# Designing a minibinder against an Accumulibacter hemerythrin

A helix lying across this site faces a mixed chemical problem: exposed hydrophobic side chains sit close to acidic and basic ones, and covering one kind risks cutting the other off from water. The target is a cation-binding hemerythrin HHE family protein from *Candidatus* Accumulibacter. All structures and outcomes here are computed predictions, not laboratory measurements.

Target sequence: MATLEWSAALEIGHTEIDNDHRAMLGLLNRLQEASERSDRVATQAVLAELETLTRDHFAREEQLMREIHYEFSARHQKEHVHLFDEVRAQIEEMSTGIISAAAIAGFIKRWLIDHVETSDRQLAAAFARWRSNRL

Starting binder, 77 residues: NKLEKVRFIKKENKKIFDALLEKVEKEIEEVKNAEEIDKEELEDLIMLFFTLKNMLFLTQLILDDLEEEAAKEEAAQ

Modelled complex:
């Protein structure tokens, strides 16, 4: 119930973006579960799936920003780069046995909430205005 | 003035976070070099370091926006 309620609170009104966020949350929950049961094979598989989905998701947001000539695209892209840089460093620490994939999942969940509630909502509002002006 | 106030806060915010990051980084090295490594403490410190880096990044982005806004307001005077 917390996952479903949390996902609904994160909806911004763009179908593909909302689907991506929902899928990212699902993978983050799976990553946490695999880490907690010490399933190293599942953990690595979920990390790989998460990287692919996140990269494709950021590409979709960046395409939307190009289509509407979004004023804050450079700042939004800096947030995407920042996440990848931070998570890459965390994965290096995990490979030495120091931090768990569950800790990384928690970091990404917090990042996603903050990013959606600030930057993605701003993008969604800009998209709604752009669409309205085409009428 | 408002622009000077925002620039001051932006500089102080970075200075505070840089000092915190340096302190946590020092503590991480101390734990890594201990005769017996407390793995739970080390994980907590490393995740604190990443949390602080993320907060610095986000707060600086917000302060950049406020600085730009204040600069436009000053130029309009």
């Amino acid at each position: 119930m917390a996952t479903l309620e949390w996902s609904a609170a994160l909806e911004i009104g763009h179908t593909e973006i909302d689907n991506d966020h929902r899928a990212m949350l699902g993978l983050l929950n799976r990553l946490q579960e695999a880490s907690e049961r010490s399933d190293r094979v599942a953990t690595q598989a979920v990390l790989a799936e998460l990287e692919t989905l996140t990269r494709d998701h950021f590409a979709r947001e960046e395409q939307l920003m190009r289509e509407i000539h979004y004023e804050f695209s450079a700042r939004h892209q800096k947030e995407h780069v920042h996440l990848f840089d931070e998570v890459r460093a965390q994965i290096e620490e995990m490979s030495t046995g120091i931090i768990s994939a569950a800790a990384i999942a928690g970091f990404i969940k917090r990042w996603l909430i903050d990013h959606v509630e600030t930057s993605d909502r701003q993008l969604a509002a800009a998209f709604a205005r752009w669409r309205s002006n085409r009428l | 003035n408002k622009l000077e106030k925002v620039r001051f806060i932006k500089k102080e915010n970075k200075k505070i976070f840089d000092a915190l990051l340096e302190k946590v980084e020092k503590e991480i090295e101390e734990v890594k070099n201990a005769e017996e490594i407390d793995k739970e403490e080390l994980e907590d410190l490393i995740m604190l370091f990443f949390t602080l880096k993320n907060m610095l990044f986000l707060t600086q982005l917000i302060l950049d926006d406020l600085e730009e806004e204040a600069a436009k307001e000053e130029a309009a005077q």

The binder meets the target through its second helix. Each design modifies the working design, the best so far. Mutated residues always belong to the binder, and their contact partners to the target.

1. Glu43→Tyr/Leu58→Ile. Glu43 rests on target Ile99 and hydrogen-bonds to Ser100, including its backbone, while Leu58 grazes Asp114. Predicted binding is much weaker, and the starting design stays. No reliable complex emerges. Losing the carboxylate that engages the target loop is a plausible cause, although neither mutation is tested alone.

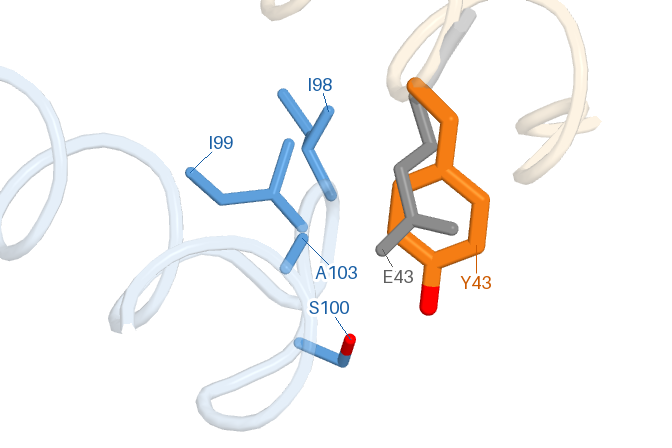
Glu43→Tyr, overlaid on the earlier pose near Ile99 and Ser100, with the old side chain gray, the new one orange and target residues blue. The close-ups each come from a single predicted structure, whose polar contacts are dashed; the discussion ignores those that don't recur across predictions.

2. Thr51→Phe/Ile62→Asp. Thr51 only brushes target Phe107, and Ile62 has no consistent partner. The pair is predicted to boost binding, and this becomes the working design. Phe51 lies against Phe107 and Arg110, while Asp62 forms a salt bridge with Arg75. Binder Lys32 also pairs with target Glu93, and binder Leu58 reaches Glu79. Added packing and charge pairing may both contribute.

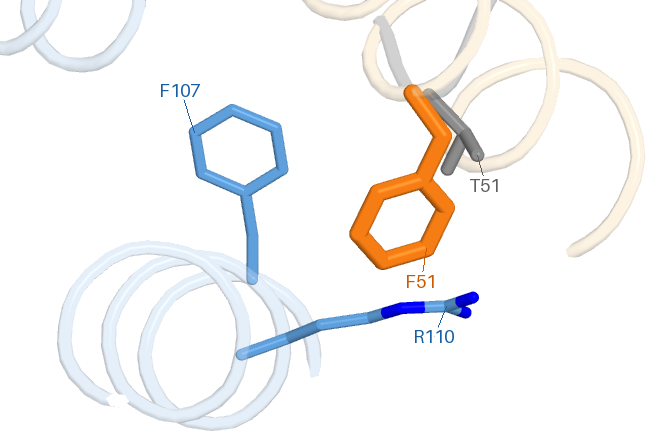
Thr51→Phe beside target Phe107 and Arg110.

3. Phe50→Met/Phe57→Leu. Phe50 covers target Ala89, Gln90, Glu93 and Phe107; Phe57 covers Lys78, Glu79 and His82. This design is far inferior by the score and cannot be placed with confidence. Both replacements are hydrophobic, which suggests that a broad, flat ring matters at one or both positions.

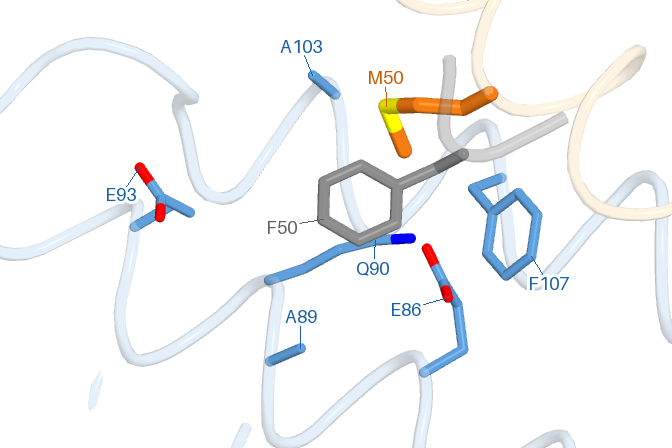
Phe50→Met near target Ala89, Gln90, Glu93 and Phe107.

4. Phe50→Ile/Asp65→Glu. Phe50 occupies the patch around target Gln90 and Phe107, and Asp65 pairs with Arg75. The change is expected to hurt. Glu65 keeps the salt bridge, while Ile50 touches Glu86, Gln90 and Phe107 but misses Ala89 and Glu93. Binder Ile46, Phe51 and Lys53 also lose packing, so the branched side chain may seat the helix less well.

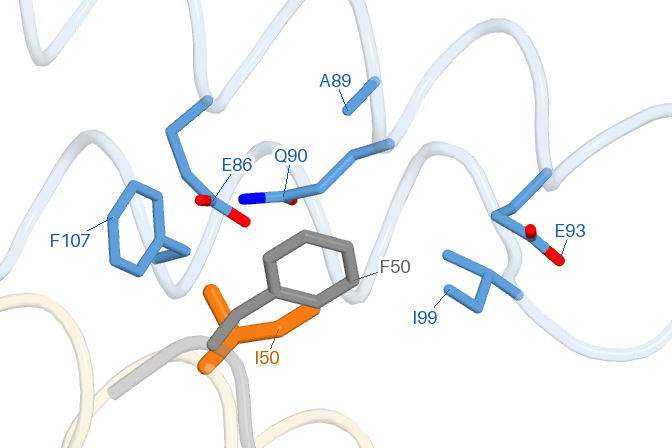
Phe50→Ile with target Glu86, Gln90 and Phe107.

5. Leu42→Ile/Asp64→Ser. Leu42 leans on target Ile98, whereas Asp64 scarcely reaches Lys78. Predicted binding is far weaker, with no dependable arrangement of the two chains. Moving the branch point at position 42 may spoil the fit, but these modest contacts do not explain so large an effect.

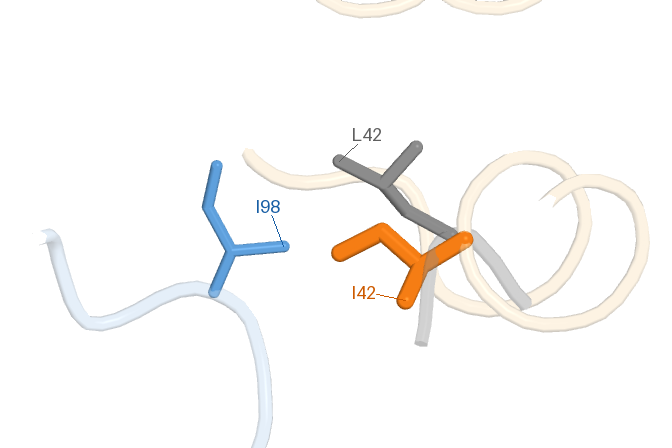
Leu42→Ile, overlaid on the earlier pose beside target Ile98.

6. Glu43→Asp/Phe50→Ile. Glu43 contacts target Ile99 and Ala103 and hydrogen-bonds to Ser100; Phe50 lies against Gln90, Phe107 and their neighbors. The mutations are predicted to diminish binding sharply, leaving the binder's position uncertain. Ile50 accompanies a milder loss in design 4, hinting that aspartate, despite its charge, is too short to replace Glu43.

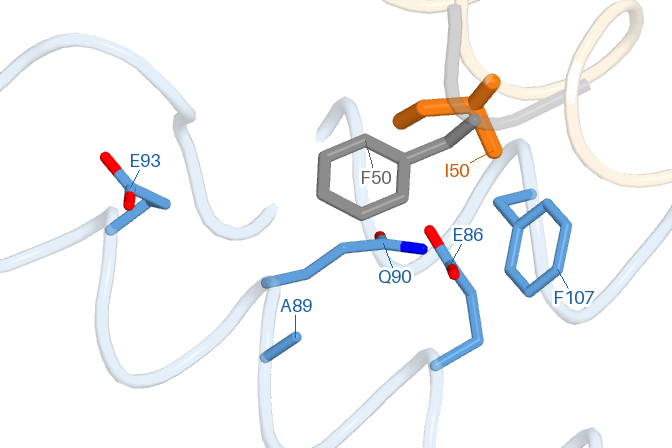
Phe50→Ile among target Ala89, Gln90, Glu93 and Phe107.

7. Glu43→Lys/Leu58→Phe. Glu43 holds target Ser100, and Leu58 touches Glu79. The result is much inferior by the score. Lys43 touches Ile98 but makes no hydrogen bonds to Ser100, and binder Lys32 loses its salt bridge. Phe58 meets Glu79 and Trp111, and binder Asn54 hydrogen-bonds to His82, yet these contacts apparently cannot offset the loss at the loop.

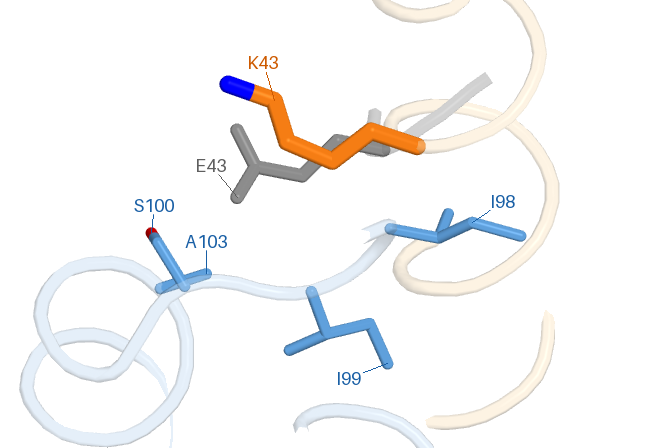
Glu43→Lys beside target Ile98, Ile99 and Ser100.

8. Met47→Phe/Leu61→Ala. Met47 nestles among target Ile99, Ala103 and Phe107, while Leu61 lies along Arg75 and Lys78. This pair is expected to hurt greatly, and no trustworthy complex results. A rigid ring may fit poorly where methionine can bend, and alanine offers little surface to the basic residues' long carbon chains.

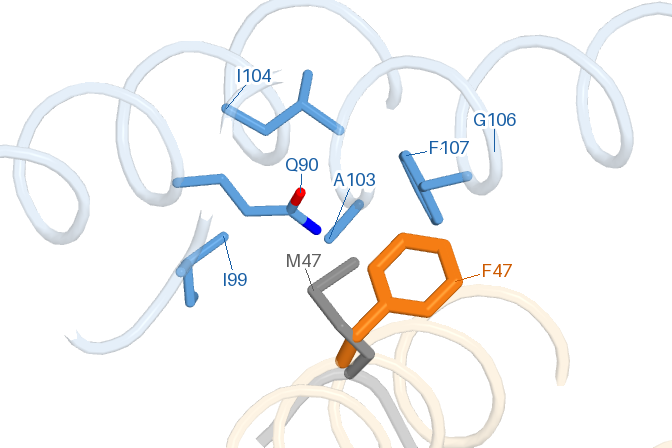
Met47→Phe among target Ile99, Ala103 and Phe107.

9. Met47→Gln/Lys53→Pro. Met47 sits in that same hydrophobic cluster, and Lys53 forms a salt bridge with target Glu86. Predicted binding is much weaker, and the contacts cannot be assigned. Either mutation could be responsible: glutamine brings a polar amide into nonpolar surroundings, while proline removes a charge and tends to break helices.

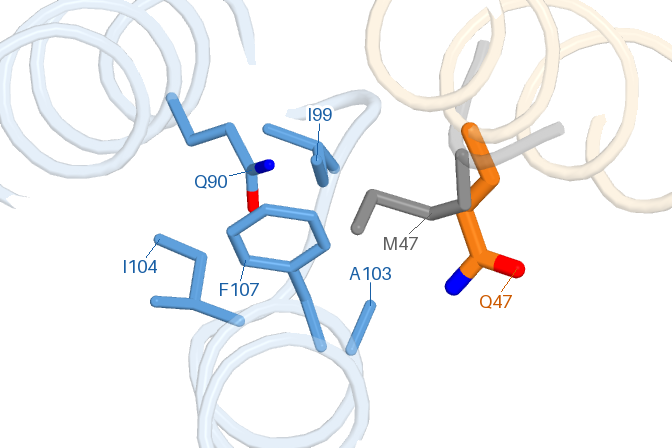
Met47→Gln with target Ile99, Ala103 and Phe107.

10. Phe57→Ser/Leu58→Arg. Phe57 spans target Lys78, Glu79 and His82, with Leu58 also on Glu79. The design is inferior by the score. Ser57 hardly reaches His82, which binder Leu61 now contacts. Arg58 forms salt bridges with Glu79 and Asp114 but approaches the like-charged Arg75. Lost aromatic packing probably outweighs the new ion pairs.

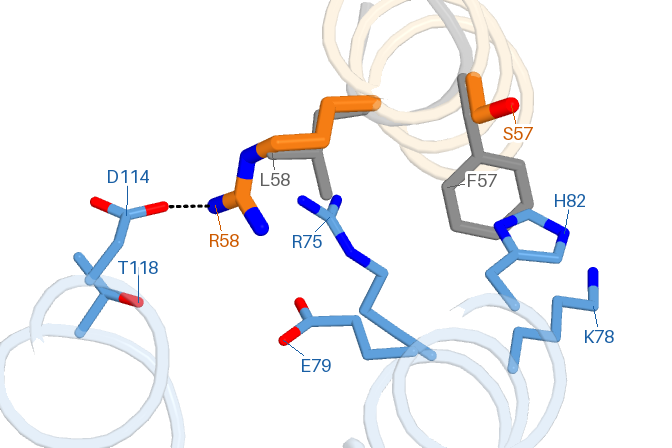
Phe57→Ser/Leu58→Arg near target Arg75, Glu79, His82 and Asp114.

11. Phe50→Tyr/Asn54→Asp. Both original residues touch target Phe107, and Phe50 also meets Ala89, Gln90 and Glu93. Together the mutations are predicted to diminish binding greatly. Tyr50 hydrogen-bonds to Glu93 and Asp54 to His82, but the Ala89 contact disappears. Binder Leu42 and Ile46 leave Ile98, and binder Lys32 leaves Glu93. The new hydrogen bonds seem to come at the expense of the wider fit.

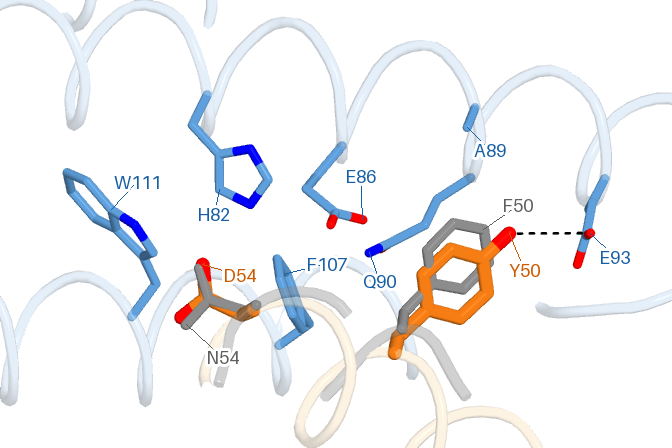
Phe50→Tyr/Asn54→Asp with target His82, Glu93 and Phe107.

12. Ile46→Val/Phe50→Tyr. Ile46 rests on target Ile98 and Ile99, and Phe50 on the patch that includes Ala89. Predicted binding is weaker. Val46 keeps both partners, whereas Tyr50 again trades Ala89 for a hydrogen bond to Glu93. Binder Lys32 loses its salt bridge, and binder Leu42 and Lys53 lose packing. The resemblance to design 11 casts suspicion on the added hydroxyl.

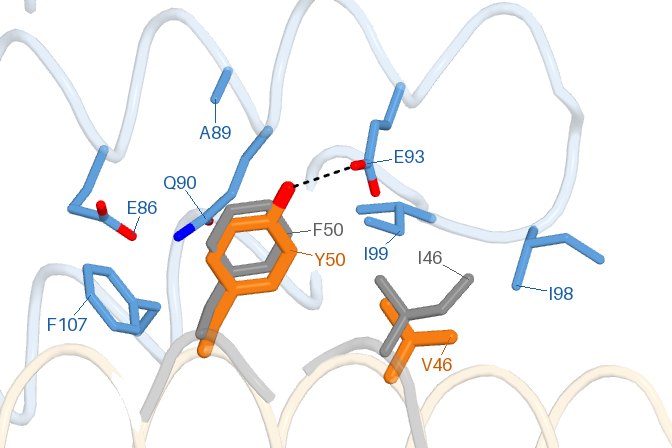
Ile46→Val/Phe50→Tyr near target Glu93, Ile98, Ile99 and Phe107.

13. Glu43→Val/Asp64→Gln. Glu43 engages the target loop at Ser100, while Asp64 only skims Lys78. The combination is expected to hurt severely and yields no convincing placement. Valine's side chain cannot hydrogen-bond, which fits the inference that position 43 needs both the reach and the carboxylate of glutamate.

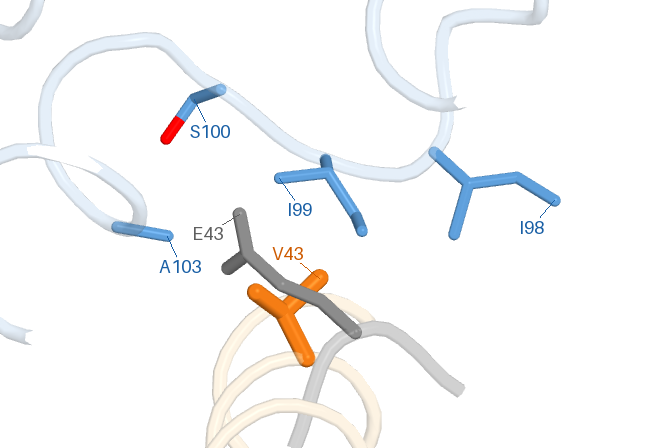
Glu43→Val beside target Ile99, Ser100 and Ala103.

14. Phe50→Tyr/Asn54→Thr. Phe50 and Asn54 share target Phe107 as a partner. By the score, this design is inferior. Thr54 leaves Phe107 and hydrogen-bonds to His82, while Tyr50 bonds to Glu93. Binder Lys32 loses Glu93, and binder Leu42 and Ile46 lose Ile98. Every Tyr50 design sheds the Lys32 and Leu42 contacts, suggesting that tyrosine shifts the interface.

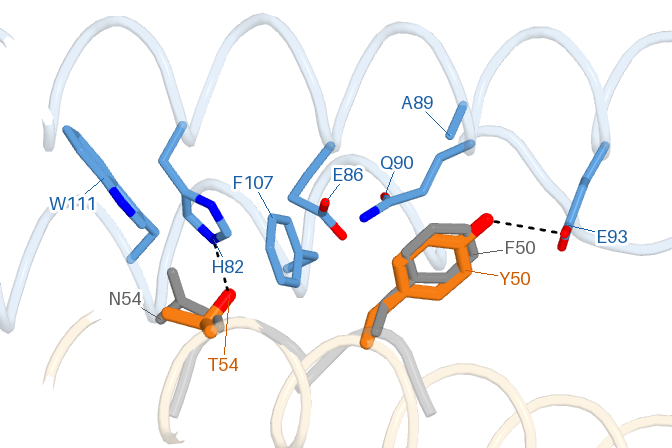
Phe50→Tyr/Asn54→Thr with target His82, Glu93 and Phe107.

15. Phe51→His/Lys53→Ile. Phe51 lies against target Phe107 and Arg110, and Lys53 pairs with Glu86. Predicted binding is far weaker, and the geometry of the complex is unresolved. Isoleucine cannot preserve the salt bridge, a loss that design 9 also implies, though the more polar ring at position 51 may contribute.

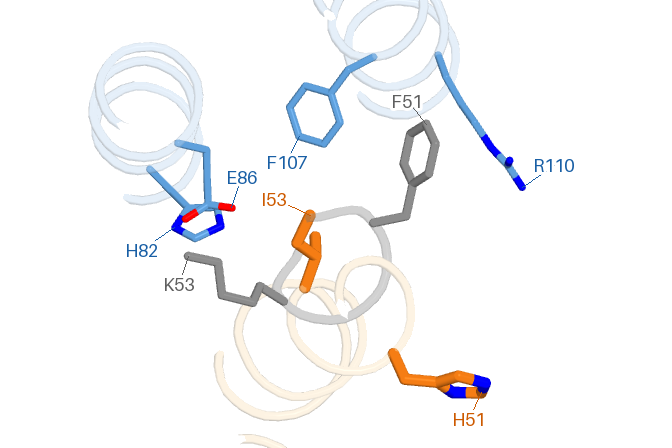
Phe51→His/Lys53→Ile, overlaid on the earlier pose near target Glu86, Phe107 and Arg110.

16. Phe57→Leu/Asp65→Trp. Phe57 contacts target Lys78, Glu79 and His82, and Asp65 pairs with Arg75. These mutations are predicted to diminish binding. Leu57 retains only His82, and Trp65 exchanges the salt bridge for contact with Phe72. That new packing probably recovers too little of what is lost.

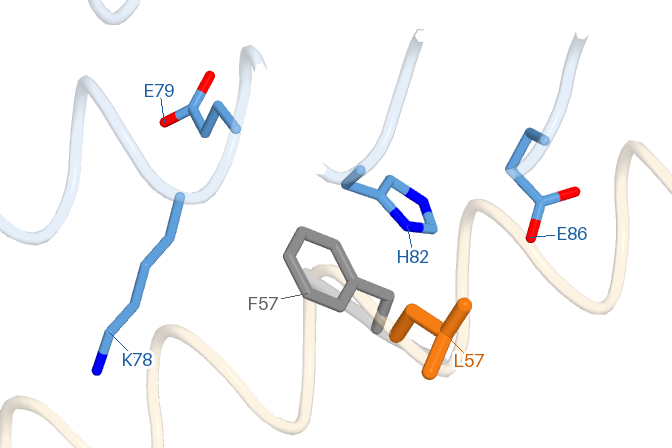
Phe57→Leu beside target Lys78, Glu79 and His82.

17. Leu58→Arg/Asp62→Trp. Leu58 touches target Glu79, and Asp62 forms a salt bridge with Arg75. Predicted binding is essentially unchanged, so design 2 remains the working design. Arg58 pairs with Glu79 and hydrogen-bonds to Thr118 and the Asp114 backbone. Trp62 merely grazes Thr118, and the salt bridges from binder positions 32 and 62 vanish. Gains and losses appear to cancel.

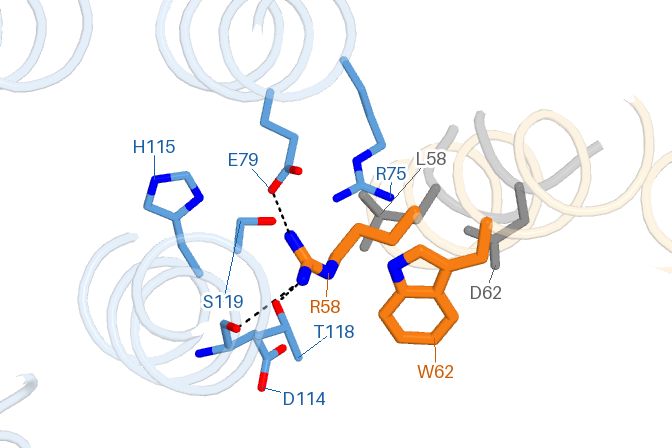
Leu58→Arg/Asp62→Trp near target Arg75, Glu79, Asp114 and Thr118.

18. Ile9→Leu/Ile46→Val. Ile9, in the first helix, has no lasting contact with the target; Ile46 rests on Ile98 and Ile99. Predicted binding is stronger, and both mutations are kept. Leu9 still has no steady partner, and Val46 retains both isoleucines. Binder Asn54 gains a hydrogen bond to His82, while binder Phe51 loses its packing and Lys32 its salt bridge. These contacts do not clearly explain the gain.

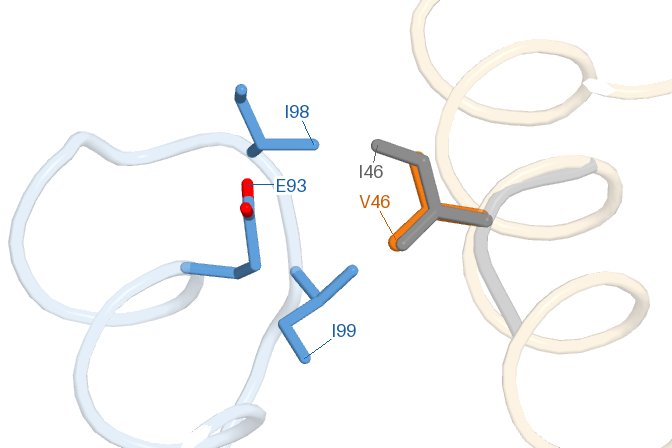
Ile46→Val beside target Glu93, Ile98 and Ile99.

Design 18 is the best overall. It carries Ile9→Leu/Ile46→Val/Thr51→Phe/Ile62→Asp, its interface is modelled with confidence, and its predicted binding is much stronger than that of the starting design.

Final sequence: NKLEKVRFLKKENKKIFDALLEKVEKEIEEVKNAEEIDKEELEDLVMLFFFLKNMLFLTQLDLDDLEEEAAKEEAAQ

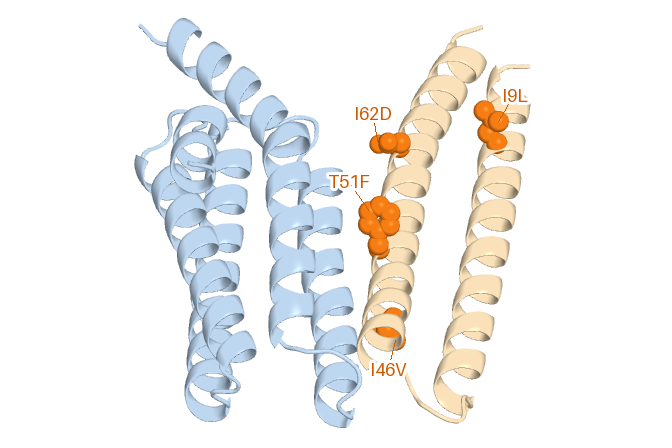
The final complex, with the target pale blue, the binder pale orange and side chains that differ from the start as orange spheres.

The predictions favor a helix whose chemistry changes along its length. At the target loop, they favor binder Glu43 for hydrogen bonds to Ser100, surrounded by Leu42, Val46 or Ile46, and a flexible Met47 against the target's Ile98, Ile99, Ala103 and Phe107. In the middle, they favor phenyl rings at binder positions 50 and 57, with Lys53 opposite target Glu86 and Asn54 between target His82 and Phe107. At the far end, binder Leu61 and the acidic Asp62 and Asp65 meet target Arg75. Binder Phe51 is retained, but its packing does not persist in the final complex.

Because the mutations come in pairs, individual assignments remain inferences. With that caution, the predictions argue against replacing binder Glu43, Met47 or Lys53, shrinking Phe50 or Phe57, or adding a hydroxyl at position 50. They do not favor gaining a hydrogen bond or salt bridge by giving up the fit of those two rings.